The target is holo-[acyl-carrier-protein] synthase from the Terrabacteria group.

Target sequence: MQQVGIDIEEISRFENKTIENDSHFLNKIYTENELDYCFSNAQPARHLAARFCAKEAVVKALSNILNKNLSYSQIEILRRENGSPYVNLIGCEENIAIALSLSHDKDKAIAFVIANKL

Starting minibinder sequence: SSRLEEYMKDEEFRKEFEEVSKYLNEEQLQFLIDALSEQKDIEDAFLILDVAADALENKGASFYSDS

This is the structural model for those sequences.
């Protein structure tokens, strides 16, 4: 059964986060790969917001597919060679096809997810 | 909602909404409607339509034919 999820997040929510001062917060949400990418950018906040937004959209889409929720760090947002986003589900035994689109403009990040159990 | 009704008065918004909705089933359409209704202005609502269209394009690129 096809499921959808959408989430919208204020980028300002993630401003001024640093690994040194916010490690507890960041490690609860993001994988090492995600943090490496986000903090390799001069302005990490939009990238952090986009990934949190995507994780929330995935959680919403999976709410009727899975018997229990995955943690945010189990929903890894990666980039293909062409820069498009994709989802890696860590520690999930179900075969789930996920299509993800991310964008940001002005002060918000937006994610839209389509999920199907295979 | 009254916000989505306002956005639908814009001809370009309405046309884009209708184009995206052609690819959605009833549940997906209702979810999109709810998301659009929550936006504070039409620019944010347009951004959602763009993101939805992109996700639908990826779905149509045979994402569901793997297995």
């Amino acid at each position: 059964m096809q499921q959808v999820g959408i989430d919208i997040e204020e980028i300002s929510r993630f401003e001024n986060k640093t690994i040194e001062n916010d490690s507890h917060f960041l490690n609860k949400i993001y994988t090492e790969n995600e943090l490496d990418y986000c903090f390799s950018n001069a302005q990490p906040a939009r990238h952090l917001a986009a990934r949190f937004c995507a994780k929330e959209a995935v959680v919403k889409a999976l709410s009727n597919i899975l018997n229990k929720n995955l943690s945010y760090s189990q929903i890894e947002i990666l980039r293909r060679e062409n820069g498009s986003p994709y989802v890696n589900l860590i520690g999930c035994e179900e075969n789930i096809a996920i299509a993800l689109s991310l964008s940001h403009d002005k002060d918000k990040a937006i994610a839209f997810v389509i999920a199907n159990k295979l | 909602s009254s916000r989505l009704e306002e956005y639908m008065k814009d001809e370009e918004f309405r046309k884009e909404f209708e184009e995206v909705s052609k690819y959605l089933n009833e549940e997906q359409l209702q979810f999109l409607i709810d998301a659009l209704s929550e936006q504070k202005d039409i620019e944010d609502a347009f951004l959602i339509l763009d993101v939805a269209a992109d996700a639908l394009e990826n779905k149509g690129a045979s994402f569901y034919s793997d297995s």

All structures and binding effects described here are computed rather than measured.

## Variant 1: F31L and V51F

Does the F31L/V51F variant lose or gain predicted affinity relative to the starting design?

Result: It loses predicted affinity. The swaps remove an aromatic ring from binder helix 3 and add one to helix 4. Neither design can be placed reliably on the target, so contacts cannot explain the loss. The starting design remains the parent sequence, the best so far and the base for new swaps.

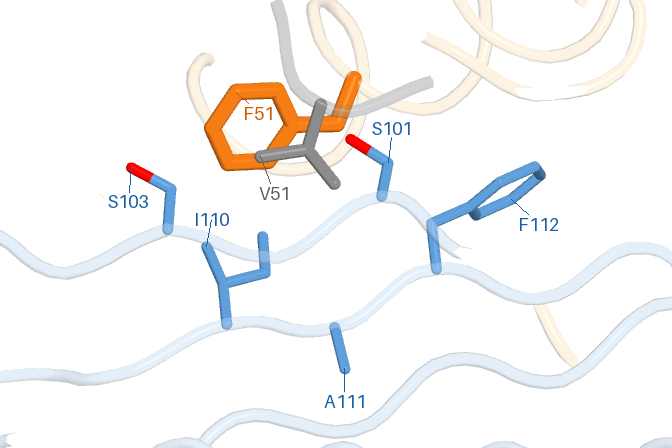
V51F is shown with target S101, S103, I110 and F112, with the old side chain gray, the new one orange and target residues blue. In every panel, a dashed line is a polar contact in that particular model; the discussion ignores those that don't recur across predictions.

## Variant 2: V51Y and F63R

Do V51Y and F63R reduce the binder's predicted affinity?

Result: Yes, they are predicted to reduce it. Helix 4 trades a small valine for a bulky tyrosine, and a hydrophobic ring for a positive charge. How either design docks is uncertain, and the parent sequence stays.

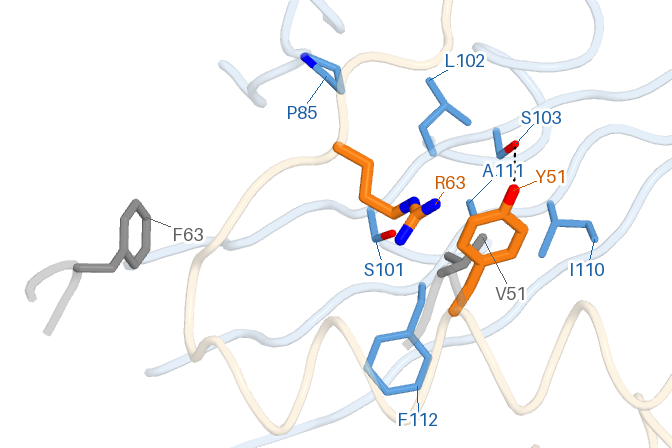
V51Y and F63R are shown with target P85, S101, L102, S103, I110 and F112.

## Variant 3: A52E and D66E

Is the A52E/D66E variant a weaker or stronger partner for the target?

Result: Weaker, the prediction suggests. A52E adds a negative charge to helix 4, while D66E lengthens an acidic side chain in the binder's tail. There is no dependable pose to show which matters, and neither is kept.

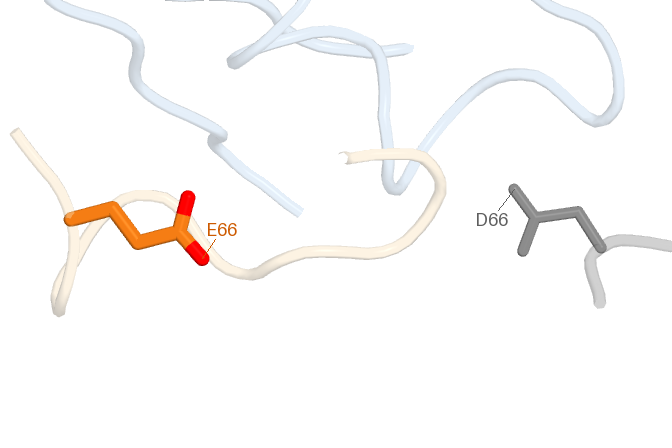
D66E is shown with the old binder laid onto the new pose and no target residue close enough to draw.

## Variant 4: D44Y and Y64S

What do D44Y and Y64S do to binding?

Result: They weaken predicted binding. Helix 4 exchanges an acid for an aromatic ring, and the tail loop loses a ring. Docking remains unresolved, leaving the cause unknown and the parent sequence unchanged.

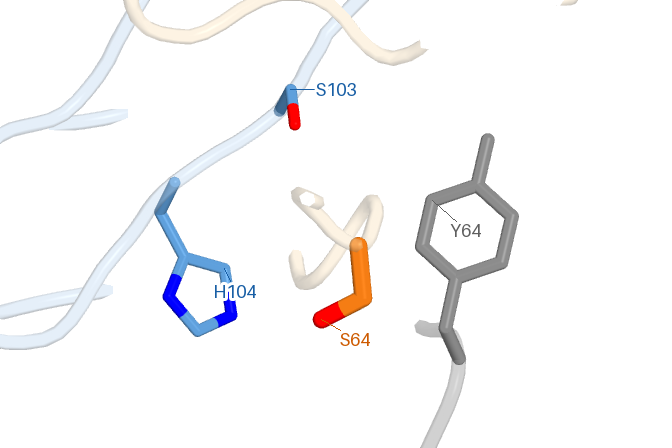
Y64S is shown with target S103 and H104, with the old binder laid onto the new pose.

## Variant 5: N58Q and K59A

With N58Q and K59A, does the binder lose or gain affinity against the parent sequence?

Result: It gains predicted affinity. A credible pose now emerges. On helix 4, Q58 hydrogen-bonds to the backbone of target L100, and A59 rests against target I114. Glutamine's extra length may help it reach the strand, and alanine plausibly suits a hydrophobic neighbor better than lysine does. Their effects cannot be separated, and both carry forward.

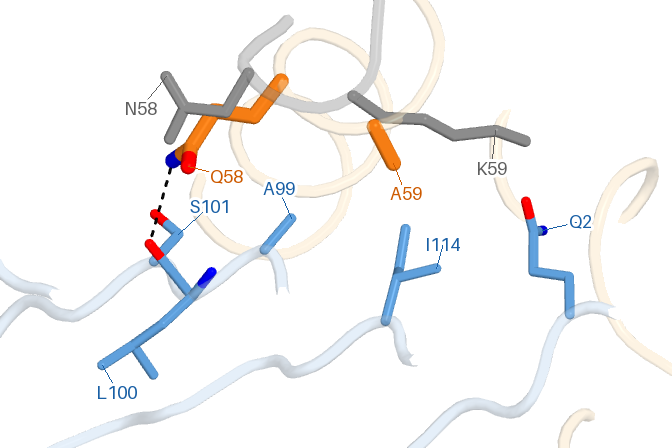
N58Q and K59A are shown with target Q2, A99, L100, S101 and I114.

## Variant 6: D44S and A55E

Do D44S and A55E lower affinity for the target?

Result: Yes, predicted affinity falls sharply. In the parent's helix 4, D44 forms a salt bridge with target K108 while lying near the like-charged target D105, and A55 nestles against target F112 and I114. The variant has no reliable pose and is dropped. Pushing glutamate against that hydrophobic patch is a likely cost, though D44S may contribute.

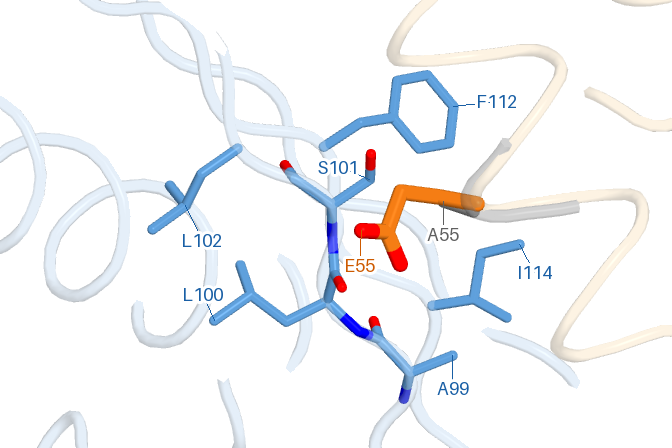
A55E is shown with target S101, F112 and I114, with the variant laid onto the earlier design's pose.

## Variant 7: Q28Y and D44E

Do Q28Y and D44E make a weaker or stronger partner?

Result: A weaker one, as modelled. The parent's Q28, on helix 3, touches target V4, and tyrosine may be too bulky there. D44E keeps the charge that pairs with target K108 but changes its reach. The pose becomes uncertain, so these explanations are tentative. Neither swap is kept.

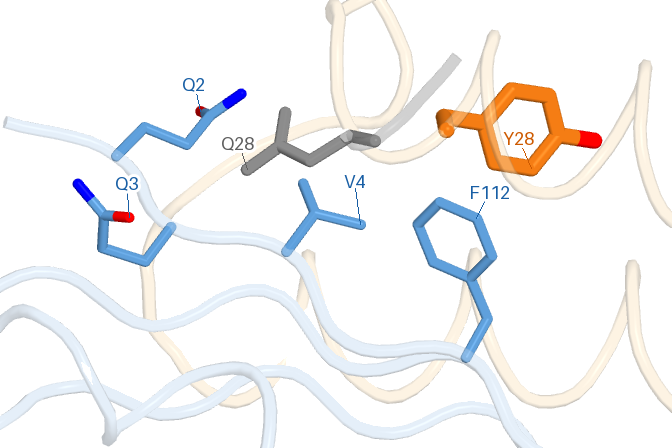
Q28Y is shown with target Q2, Q3, V4 and F112, with the variant laid onto the earlier design's pose.

## Variant 8: Y23F and D54F

How do Y23F and D54F affect binding?

Result: They weaken computed binding. Binder Y23, on helix 2, has no consistent target contact, whereas D54 on helix 4 hydrogen-bonds to target S101. Phenylalanine cannot make that bond, which may explain the loss, although the variant cannot be docked with confidence. The parent sequence stands.

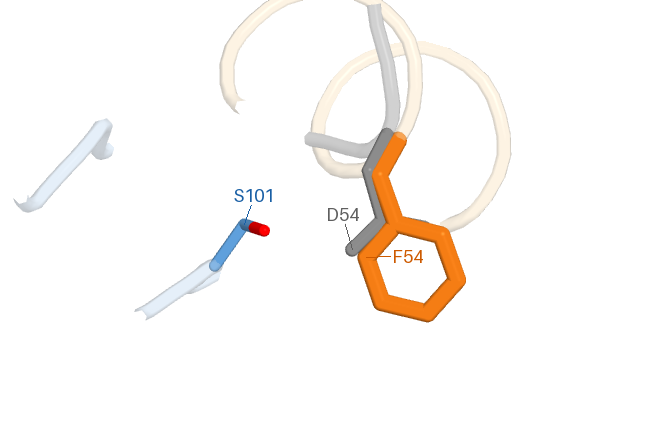
D54F is shown with target S101.

## Variant 9: L24Y and F31L

Does the L24Y/F31L variant lose or gain affinity relative to the parent sequence?

Result: It is predicted to lose affinity. In the parent, loop residue L24 meets target V4, and F31 on helix 3 meets target I6. Reshaping both side chains may spoil this hydrophobic fit. The variant lacks a trustworthy pose and is set aside.

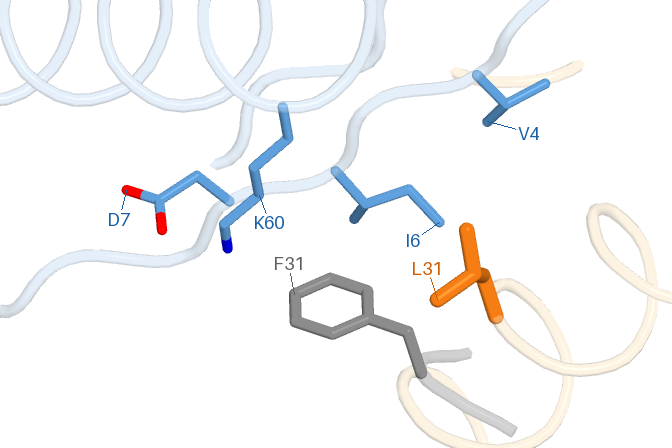
F31L is shown with target V4, I6, D7 and K60.

## Variant 10: L24A, F31L and A52P

Do L24A, F31L and A52P reduce affinity?

Result: Yes, the predicted drop is large. The first two swaps shrink side chains that touch target V4 and I6. The third puts proline, a helix breaker, into helix 4 where A52 lies against target F112. Lost packing and a distorted helix could both contribute, but no clear pose confirms this. All three are discarded.

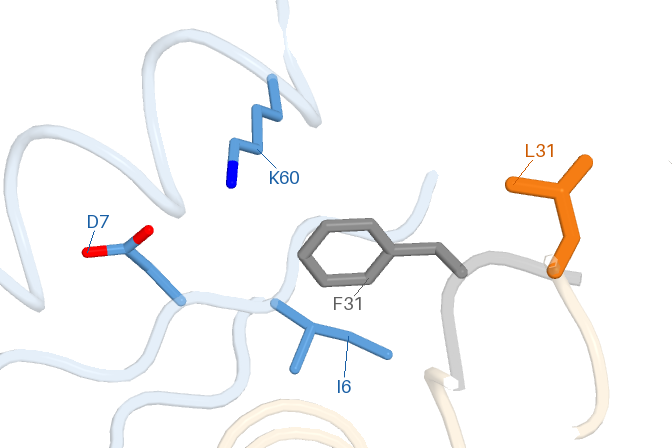
F31L is shown with target I6, D7 and K60, with the variant laid onto the earlier design's pose.

## Variant 11: L32M, D54M and A55L

Is the L32M/D54M/A55L variant a weaker or stronger partner?

Result: Far weaker, by prediction. L32M alters a helix 3 residue that contacts target I6. On helix 4, D54M removes the group that hydrogen-bonds to target S101, and A55L adds bulk where alanine fits against target F112 and I114. As with A55E, crowding is plausible, but the new pose is uncertain. The parent sequence stays.

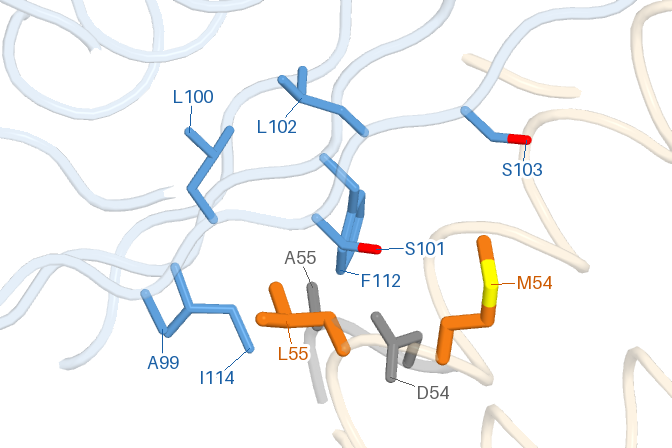
A55L and D54M are shown with target S101, L102, F112 and I114.

## Variant 12: D41R and S62L

What do D41R and S62L do to binding?

Result: They strengthen predicted binding. Neither original residue holds a steady target contact. Now R41, in a binder loop, forms a salt bridge with target D107, and L62 on helix 4 leans on target A99. Binder F63 also gains contact with target I114. Complementary charge and added hydrophobic packing may both help, and both swaps join the parent sequence.

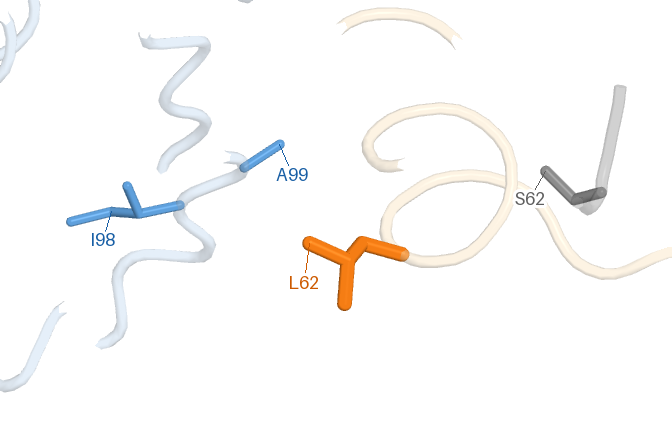
S62L is shown with target I98 and A99, with the old binder laid onto the new pose.

## Variant 13: Y23L, L24M and L56A

Is affinity lost or gained with Y23L, L24M and L56A?

Result: Predicted affinity is gained. Binder loop residue L24 only grazes target V4 in the current parent, whereas M24 reaches target F112. Y23L gives up a faint contact between helix 2 and target Q2, and L56A on helix 4 leaves only a light touch on target I114.

Elsewhere, binder Q28 gains a hydrogen bond to target Q2, while binder F31 and V51 pick up target V4 and L102, respectively. The swaps may together let the helices settle better, and all three carry forward.

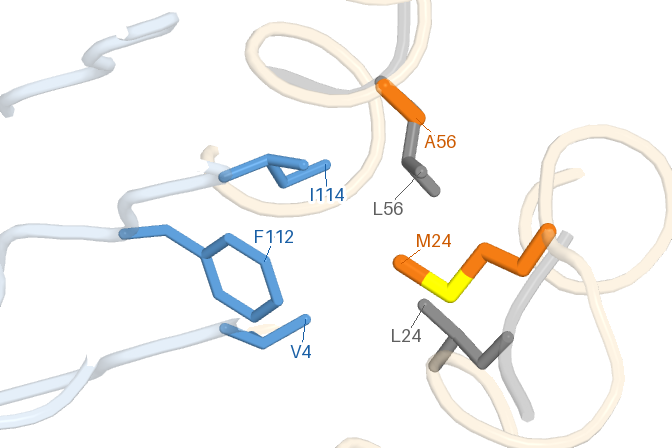
L24M and L56A are shown with target V4, F112 and I114.

## Variant 14: D44I and I48L

Do D44I and I48L reduce the binder's affinity?

Result: No, they are predicted to raise it. On helix 4, I44 still lies against target K108, giving up the salt bridge but escaping the like charge of target D105. Where I48 sat against target I6, I8 and I110, L48 only brushes target I6, I110 and F112. Binder V51 also loses target I110.

The thinner packing does not explain the gain. Relieving repulsion while keeping contact might, although D44Y and D44S also removed the charge and fared worse alongside other swaps. D44I and I48L are kept as a pair.

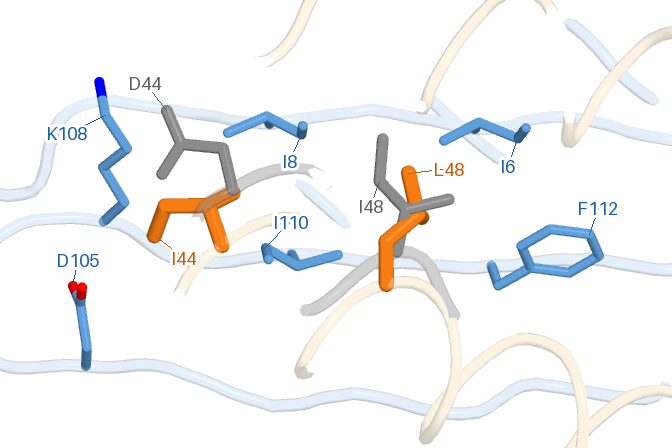
D44I and I48L are shown with target I6, I8, D105, K108, I110 and F112.

## Variant 15: D54M and Y64W

Is the binder a weaker or stronger partner with D54M and Y64W?

Result: Much weaker, as computed. On helix 4, M54 loses the hydrogen bond to target S101 and merely skims that residue and target L102. In the tail, W64 loses tyrosine's hydrogen bond to target Q2 and finds no lasting contact. Either lost bond could matter, and the parent sequence is retained.

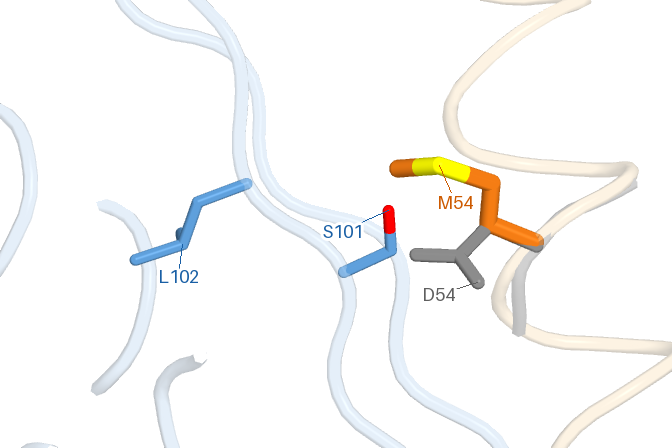
D54M is shown with target S101 and L102.

## Variant 16: F31K, S37E and V51R

What happens to binding with F31K, S37E and V51R?

Result: Predicted binding weakens greatly. On helix 3, K31 keeps contact with target V4 and adds a hydrogen bond to its backbone, while position 37 stays off the interface. On helix 4, R51 hydrogen-bonds to target S101 and touches target I110, but loses target F112. Binder Q39 gains contact with target I8.

The new bonds probably cannot repay the cost of pulling charged groups out of water onto a largely hydrophobic surface. None of the swaps is kept.

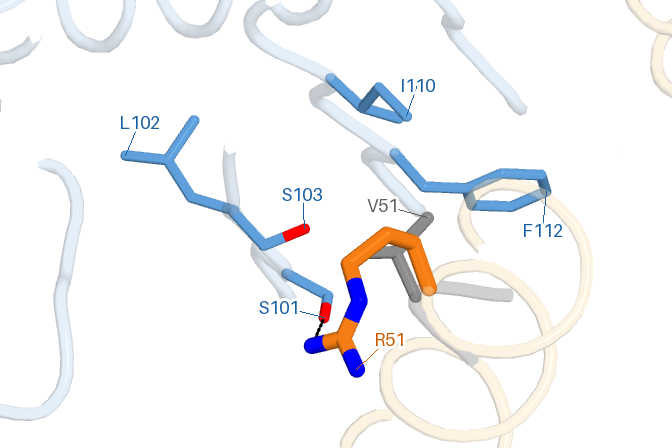
V51R is shown with target S101, L102, S103, I110 and F112.

## Variant 17: V51R and G60A

Do V51R and G60A lower affinity for the target?

Result: Yes, predicted affinity drops steeply. Both sit on helix 4, where position 60 makes no steady target contact before or after. R51 keeps valine's contacts with target S101, L102 and S103 but again loses target F112, and binder A35 loses target I6. A poor fit for arginine is the likelier cause, though V51R is never tested alone. The parent sequence stays.

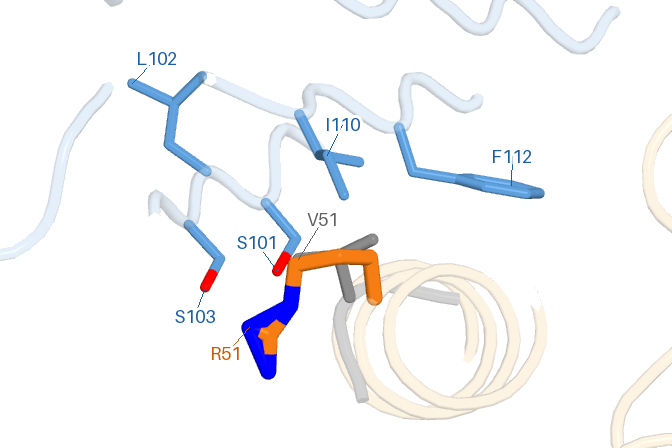
V51R is shown alongside target S101, L102, S103, I110 and F112.

## What this target wants

The best design is variant 14, predicted to bind far better than the start and with a confidently modelled interface. It carries Y23L, L24M, D41R, D44I, I48L, L56A, N58Q, K59A and S62L.

Final sequence: SSRLEEYMKDEEFRKEFEEVSKLMNEEQLQFLIDALSEQKRIEIAFLLLDVAADAAEQAGALFYSDS

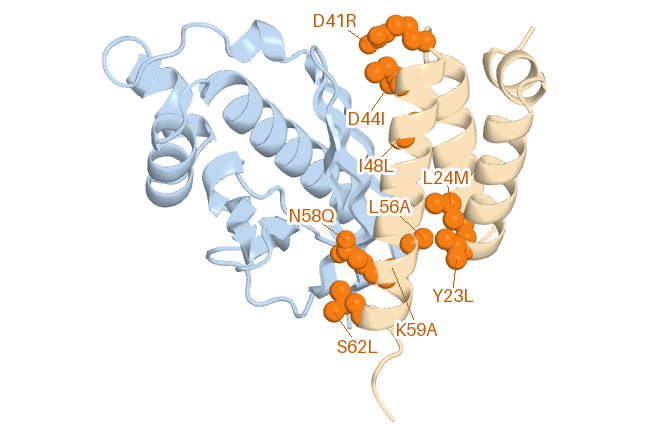
The final complex is shown with the target pale blue, the binder pale orange and side chains that differ from the start as orange spheres.

The predictions favor a mostly hydrophobic helix face laid against the target's strands, though grouped swaps make each position's preference an inference. At its center are compact side chains: binder V51 against target S101 to S103 and F112, and binder A52, A55 and A59 across the target's F112/I114 patch.

Larger hydrophobic residues surround them. Binder M24 meets target F112, binder L47 meets target D105 and I110, and binder F63 covers target Q2, A97 and I114 to N116. From helix 3, F31 and A35 rest on target V4 and I6, respectively.

The favored polar contacts are hydrogen bonds from binder D54 to target S101, from binder Q58 to the target L100 backbone, and from binder Q28 and Y64 to target Q2. Near the target's acidic loop, the predictions favor a positive binder R41, paired with target D105 and D107, and an uncharged binder I44 against target K108.

They disfavor designs that put bulk or charge at binder positions 51, 52 or 55, introduce proline at 52, replace the ring of F31, or trade the hydrogen bond of D54 for a hydrophobic side chain.